The starting design is a 63-residue minibinder with three helices, set against a transcriptional repressor from Bifidobacteriaceae, possibly just one domain of it.

Target sequence: MAERKGNTTSPSNTSVGSSRTTAQKTAIHNQLRQTQDFISAQELHKQLQEQGIRIGLATVYRQLNALAASGHADTLRMGGEQLFRDCAERSPEHHHHLVCEQCGKTVDIEPPEEQWFTQVAQHHGFKVRTHVIEIFGICQECAQ

Starting binder: SEYARKMQKAYPLRRYIRRQLRRMGLPTDPRSVLRYAKEGLDPREWEEFRYYYVKMMRRRGEL

Modelled complex:
Amino acid sequence: MAERKGNTTSPSNTSVGSSRTTAQKTAIHNQLRQTQDFISAQELHKQLQEQGIRIGLATVYRQLNALAASGHADTLRMGGEQLFRDCAERSPEHHHHLVCEQCGKTVDIEPPEEQWFTQVAQHHGFKVRTHVIEIFGICQECAQ
Amino acid sequence: SEYARKMQKAYPLRRYIRRQLRRMGLPTDPRSVLRYAKEGLDPREWEEFRYYYVKMMRRRGEL
Repeated sequence: MAERKGNTTSPSNTSVGSSRTTAQKTAIHNQLRQTQDFISAQELHKQLQEQGIRIGLATVYRQLNALAASGHADTLRMGGEQLFRDCAERSPEHHHHLVCEQCGKTVDIEPPEEQWFTQVAQHHGFKVRTHVIEIFGICQECAQ
Repeated sequence: SEYARKMQKAYPLRRYIRRQLRRMGLPTDPRSVLRYAKEGLDPREWEEFRYYYVKMMRRRGEL
């Protein structure tokens, strides 16, 4: 009767639970990415509920901790509360920005052609893994 | 770069702290932010936040 155990009685719990957990983790991660600030599990839970996404607070907390453990979120404790933020390091790694050194205003900029990076690296015996161009300055608001 | 990345990490924390101070009806000036952060962060996180926040405020002429 091993056939019945594998057929009828198990599929709803194991398969559904795994799919629901993955969907919940994805929803939580997407919401965290949109926030871009440090936020508590309670505040994130409230934001999800406002969007009609019903995930329990305990589940939100567990999934945020799982994201932090896997490197997809930064976490820190402040005033007895645990805060979370999306970890941008898991985003596409080729970022090219103009950054204000005083306020942190960041503008996406057009990089040189990809060939330039590859040719320079190859000339020196390197293979390109990632490249980042950051131009630092002071934005108009901070200058006056 | 490391500098830009650390500044980008400090900005959300600064915004969170200023939001908490406003909710409590407290000043959001740099010394108030530093005091709030010192009281609330673990020592290692406090030292890192202080370093980048003070640099930011000095560049703005606010410290």

Every structure and binding outcome here is a computed prediction, and none comes from an experiment.

The binder's first helix supplies most of the interface. Its Pro12 rests against target Asp37, Phe38 and Arg85, while Leu13, Tyr16 and Ile17 cover a hydrophobic patch formed by target Phe38, Met78 and Leu83. Binder Tyr36 and Leu41 also touch target Met78, and binder Gly40 makes a backbone hydrogen bond with target Gly79. The binder's N-terminal end lies by target Glu134 and Phe136. This design is the first template, the running best on which each candidate is built.

P12A+G40I+L41F is predicted to weaken binding. The candidate has no reliable pose, so its new contacts are unknown. All three substitutions alter interface residues: the proline against target Phe38 and Arg85, the glycine paired with target Gly79, and the loop leucine on target Met78. The template stays.

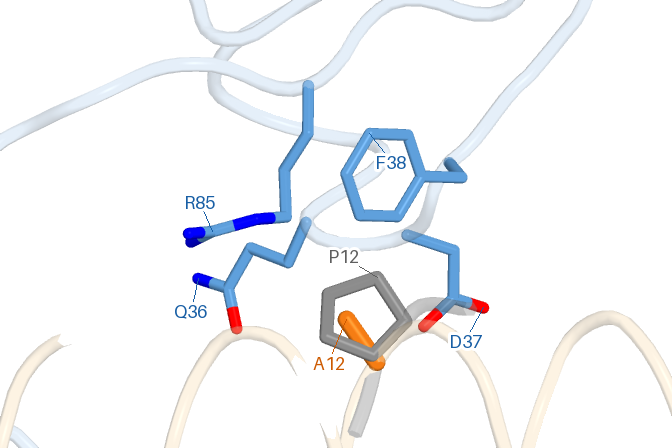
P12A is shown with target Gln36, Asp37, Phe38 and Arg85, with the old side chain gray, the new one orange and target residues blue. Only one of the repeated predictions is pictured each time, with dashes for its possible hydrogen bonds; the description keeps to bonds found in a majority of the models.

With Q8S+P12D+W46Y, predicted binding is much stronger. On the first helix, Asp12 keeps the proline's neighbors and adds salt bridges to target Arg85 and Arg90. Binder Ser8 hydrogen-bonds to both arginines, whereas the glutamine only grazed target His97 and Thr106. A carboxylate and a small hydroxyl plausibly suit this positive patch, though neither is tested alone. Position 46, on the third helix, makes no lasting contact either way.

The binder also shifts, with its Ser1 moving from target Glu134 to Glu89 and its Arg5 pairing with target Asp74. This candidate becomes the template.

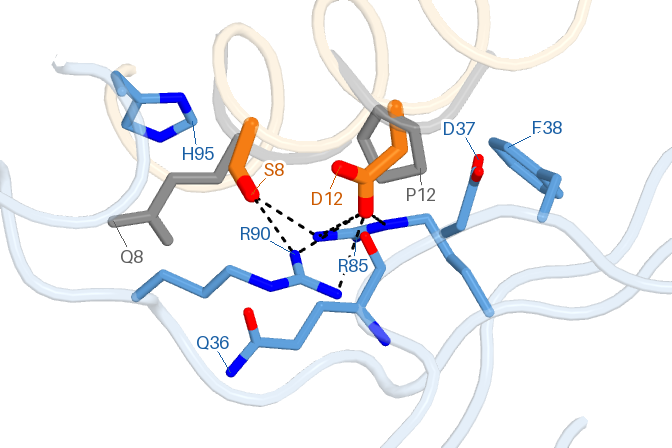
P12D and Q8S are shown with target Asp37, Phe38, Arg85 and Arg90.

R23K+E45D is predicted to strengthen binding. Position 23, on the first helix, has no stable contact in either template or candidate, and the shorter Asp45 on the third helix only brushes target Leu76, where the glutamate packed. The pose moves, but the contacts do not explain the gain. Both substitutions are carried into the new template.

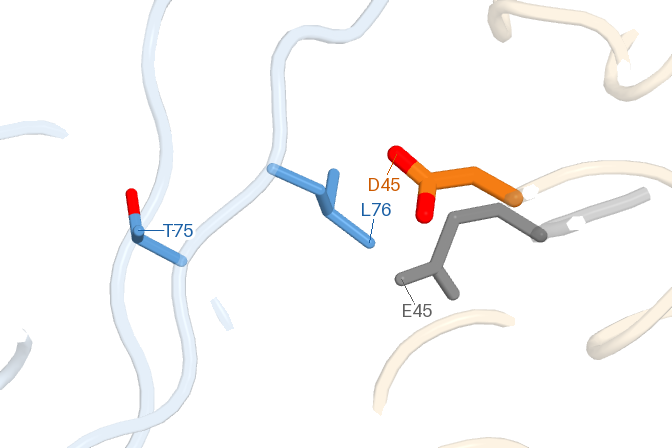
E45D is shown beside target Thr75 and Leu76.

Predicted binding is weaker with R5S+L13F+R19M. These first-helix substitutions remove two salt bridges, from Arg5 to target Asp74 and from Arg19 to target Asp37. Binder Phe13 keeps the leucine's contacts with target Phe38 and Leu76 and also reaches Met78. The lost charge pairs may outweigh that extra packing, or the ring may fit less well.

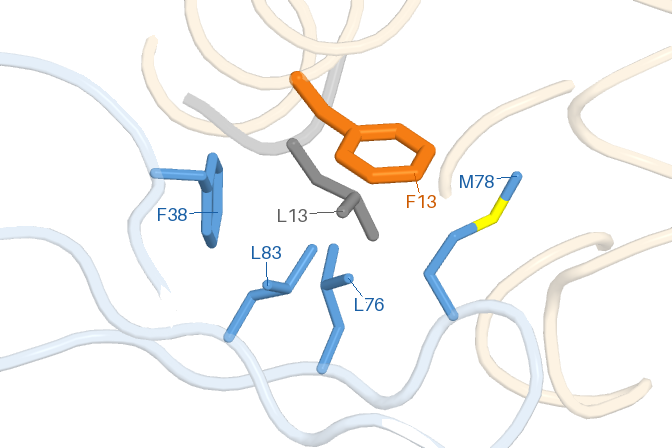
L13F is shown among target Phe38, Leu76, Met78 and Leu83.

E2L+R5L is predicted to weaken binding. Binder position 2 stays clear of the target, while Leu5 leans on target Glu89 in place of the arginine's contacts with target Asp74 and Cys87. Binder Ser1 also loses its backbone hydrogen bond. Leucine cannot pair with either acid, which suggests that the arginine's charge matters.

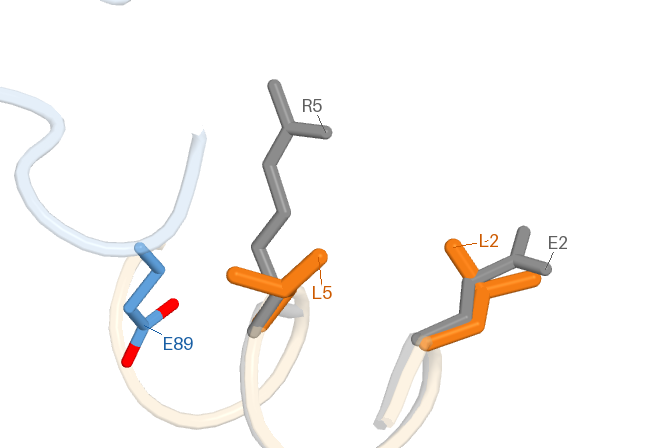
R5L and E2L are shown with target Glu89.

P43R+Y53F+L63W leaves predicted binding about the same. These positions, on the third helix and the binder's tail, hold no contact before or after, and the template is kept.

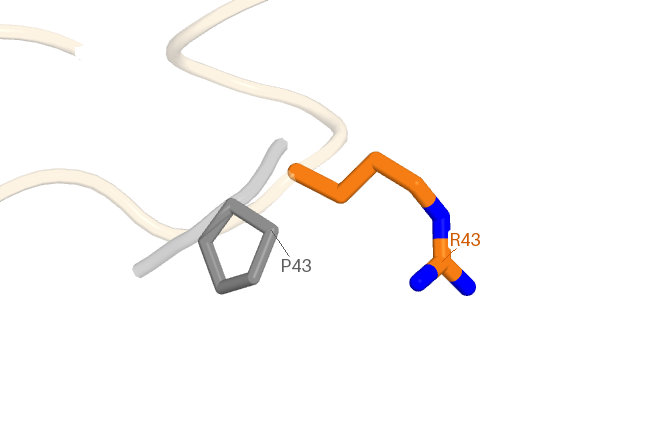
P43R is shown with no target residue close enough to draw.

For A4R+S8R+G40E, predicted binding is weaker. Binder Arg8 exchanges the serine's hydrogen bond to target Arg85 for salt bridges with target Glu89 and Glu134, and binder position 4 moves from target Glu89 to Phe136. Binder Glu40 keeps the backbone bond to target Gly79 and adds contact with Met78. The long arginines may pull the first helix out of place, since its Ser1, Arg5 and Tyr11 each lose a contact.

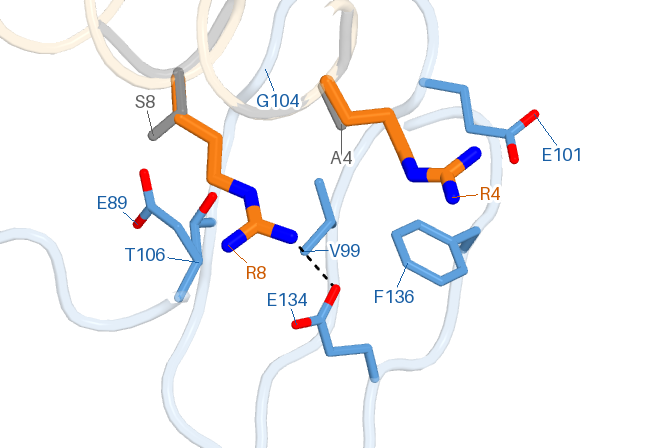
S8R and A4R are shown with target Glu89, Val99, Glu134 and Phe136.

With Y53F+L63W, predicted binding is essentially unchanged. Neither removing a hydroxyl on the third helix nor enlarging the terminal side chain creates a contact, and neither change is adopted.

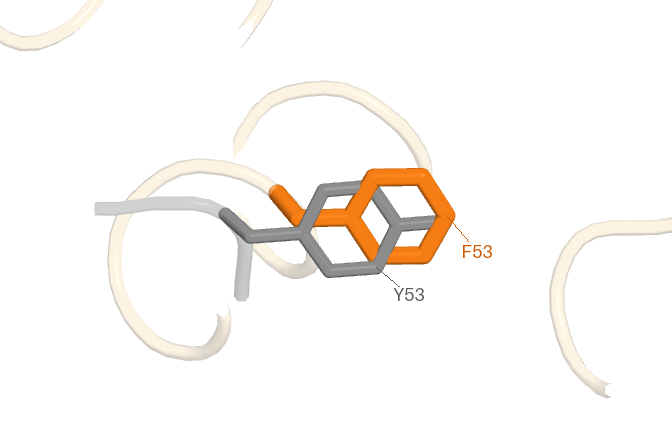
Y53F is shown with no target residue nearby.

L13I+R14K+L41E is predicted to weaken binding greatly. No dependable pose emerges. In the template, binder Leu13 sits on target Phe38 and Leu76, binder Leu41 sits on target Leu76 and Met78, and binder Arg14 has no regular partner. Placing a carboxylate against this hydrophobic surface is probably costly, and the beta-branched isoleucine may also fit the helix poorly.

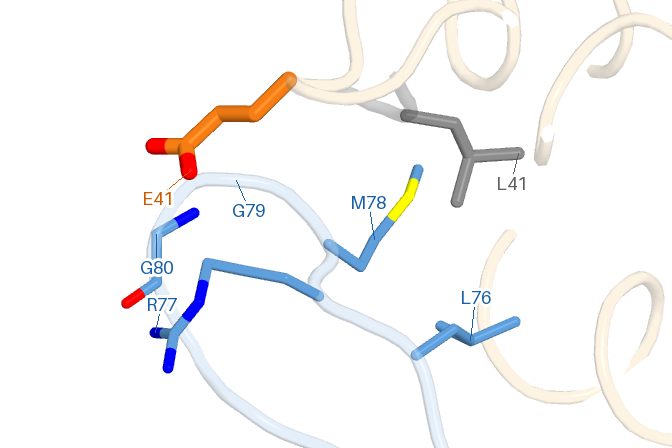
L41E is shown near target Leu76, Arg77, Met78 and Gly79.

Y16F+L41V gives weaker predicted binding. Binder Phe16 retains the tyrosine's contacts with target Phe38 and Leu83 and adds Met78. In the binder's loop, the shorter Val41 holds target Met78 but no longer reaches Leu76, which binder Asp45 now touches. Reduced hydrophobic cover is a reasonable explanation, although the missing hydroxyl could contribute.

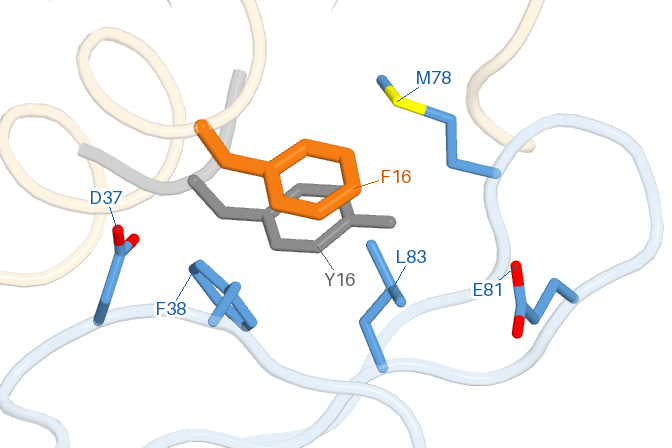
Y16F is shown with target Phe38, Met78 and Leu83.

Predicted binding is much weaker with D12W+R15Y+Y36F. Binder Trp12 occupies the aspartate's site but cannot form its salt bridges to target Arg85 and Arg90, probably the main cost. Binder Tyr15 lies against target Asp37, replacing the arginine's hydrogen bond to the backbone of target Gln36. On the second helix, Phe36 meets target Met78 as the tyrosine did.

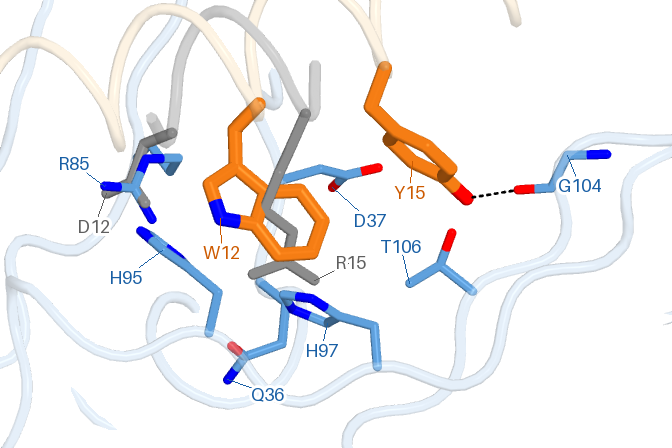
D12W and R15Y are shown with target Gln36, Asp37, Arg85 and His95.

K38E+E39R makes little difference to predicted binding. Both charge reversals fall at second-helix positions that do not engage the target. Binder Tyr11 slips off target His95 at no evident cost, and the template stays.

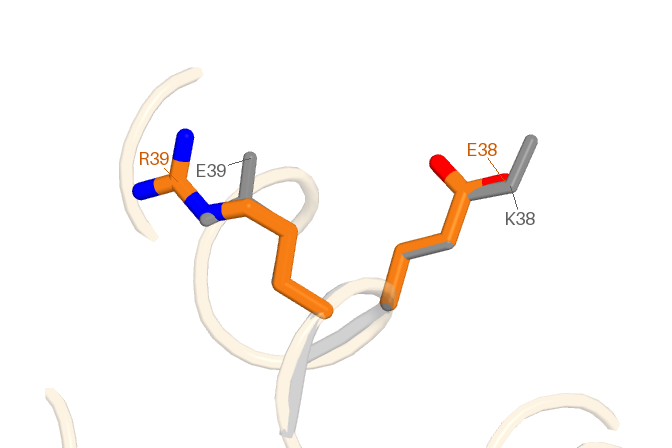
K38E and E39R are shown with no target residue in drawing range.

R5S+S8E+L13W is predicted to weaken binding sharply. The pose is too uncertain to read, so any explanation rests on the template. The candidate removes the salt bridge to target Asp74, replaces the serine bonded to target Arg85, and puts a bulky ring where leucine meets target Phe38 and Leu76. Lost polar contacts and crowding could both contribute.

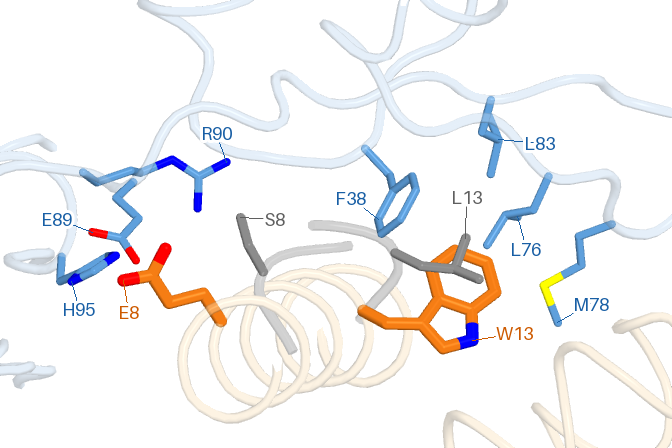
L13W and S8E are shown with target Phe38, Leu76, Glu89 and Arg90.

Predicted binding holds about level with P43R+Y53F. Both third-helix positions remain out of contact, and binder Tyr11 again leaves target His95 without a clear penalty. The substitutions are not kept.

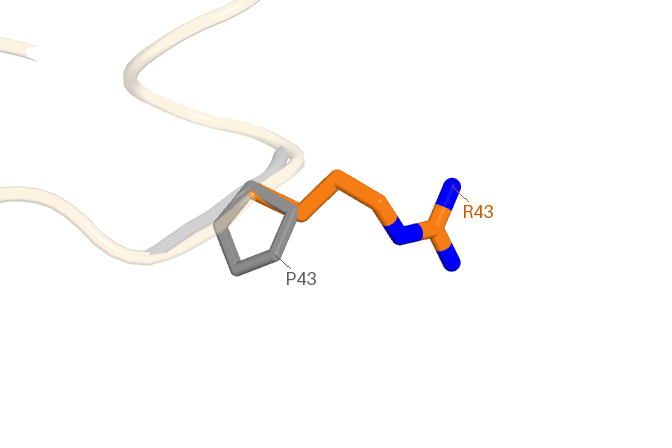
P43R is shown without any neighboring target residue.

M24Q+P43R has no appreciable effect on predicted binding. The binder gains polar side chains on its first and third helices, but neither finds a target partner, just as the old ones had none. The template is unchanged.

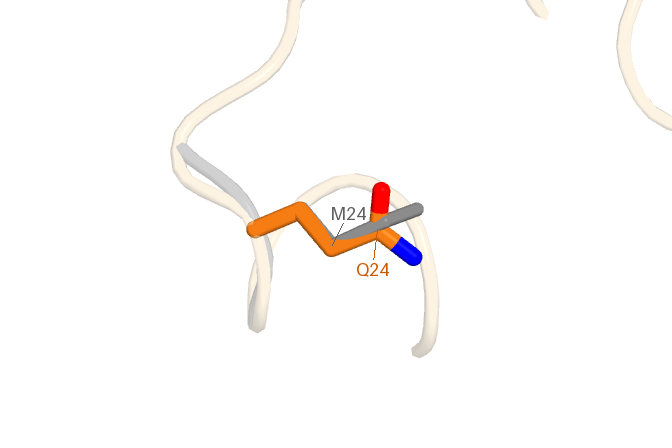
M24Q is shown with the target too distant to draw.

With D12E+R60Q, predicted binding is weaker. Binder Glu12 preserves the salt bridges to target Arg85 and Arg90 and also touches target Gln36 and His95. Position 60 on the third helix, previously free, now reaches target Glu134 and Phe136. These added contacts do not explain the decline. The longer acid may displace the first helix, as binder Ser1 loses its bond to target Glu89, but R60Q could also be responsible.

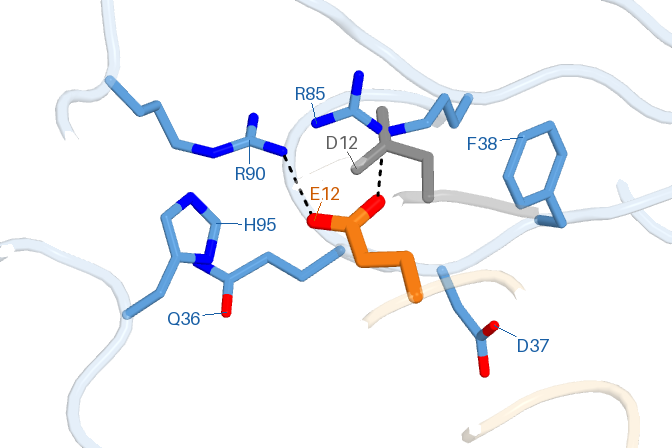
D12E is shown with target Gln36, Phe38, Arg85, Arg90 and His95.

K9R+Y11I+R60K is predicted to weaken binding. Binder Lys9 lies across target Phe38, Asp74 and Arg85, and the arginine replacing it gains a salt bridge to that aspartate and contact with target Leu76. Binder Leu41 loses its own hold on Leu76, binder Ile11 misses target His95, and binder position 60 remains free. Since losing the His95 contact is tolerated elsewhere, disturbed packing around target Leu76 seems the likelier cause.

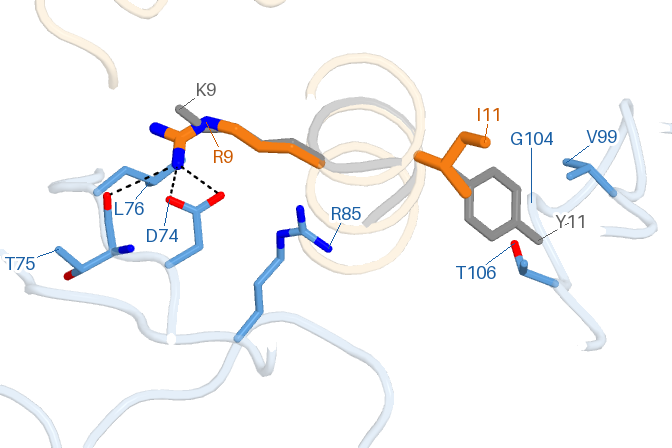
K9R and Y11I are shown with target Asp74, Leu76, Arg85 and Val99.

K9D+Y16S+R60K gives far weaker predicted binding. The complex cannot be placed with confidence. Judging from the template, binder Asp9 would bring negative charge near target Asp74, and binder Ser16 would leave target Phe38 and Leu83 without the tyrosine's ring. Binder Arg60 has no stable contact to lose.

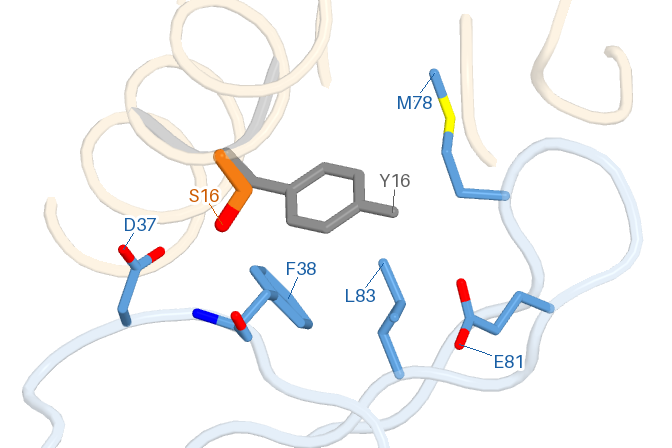
Y16S is shown with target Phe38, Met78 and Leu83.

The best design overall carries Q8S+P12D+R23K+E45D+W46Y. Its predicted binding is much stronger than that of the starting design, and its interface is modelled with confidence.

Final binder: SEYARKMSKAYDLRRYIRRQLRKMGLPTDPRSVLRYAKEGLDPRDYEEFRYYYVKMMRRRGEL

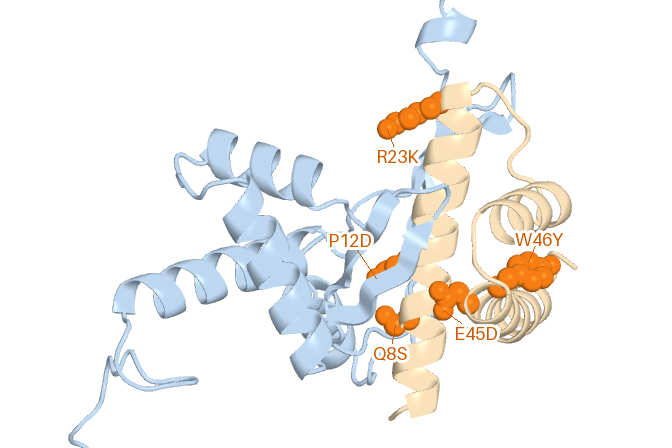
The whole final complex is shown with the target pale blue, the binder pale orange and side chains that differ from the start as orange spheres.

Against this target, the predictions favor a first helix that matches the charges around a hydrophobic patch. Because substitutions come in groups, each positional preference is an inference. The clearest is for short polar side chains facing target Arg85 and Arg90, supplied by binder Asp12 with Ser8 alongside. Positive residues flank them, with binder Arg5 and Lys9 by target Asp74 and binder Arg19 by target Asp37.

On target Phe38, Leu76, Met78 and Leu83, the predictions favor leucines at binder positions 13 and 41 and tyrosine at 16, supported by binder Ile17, Tyr36 and the backbone bond from Gly40. They disfavor removing binder Arg5, lengthening its side chains at 8 or 12, and resizing or charging the residues that cover the patch, even when new contacts appear. Changes away from the interface mostly leave predicted binding where it is.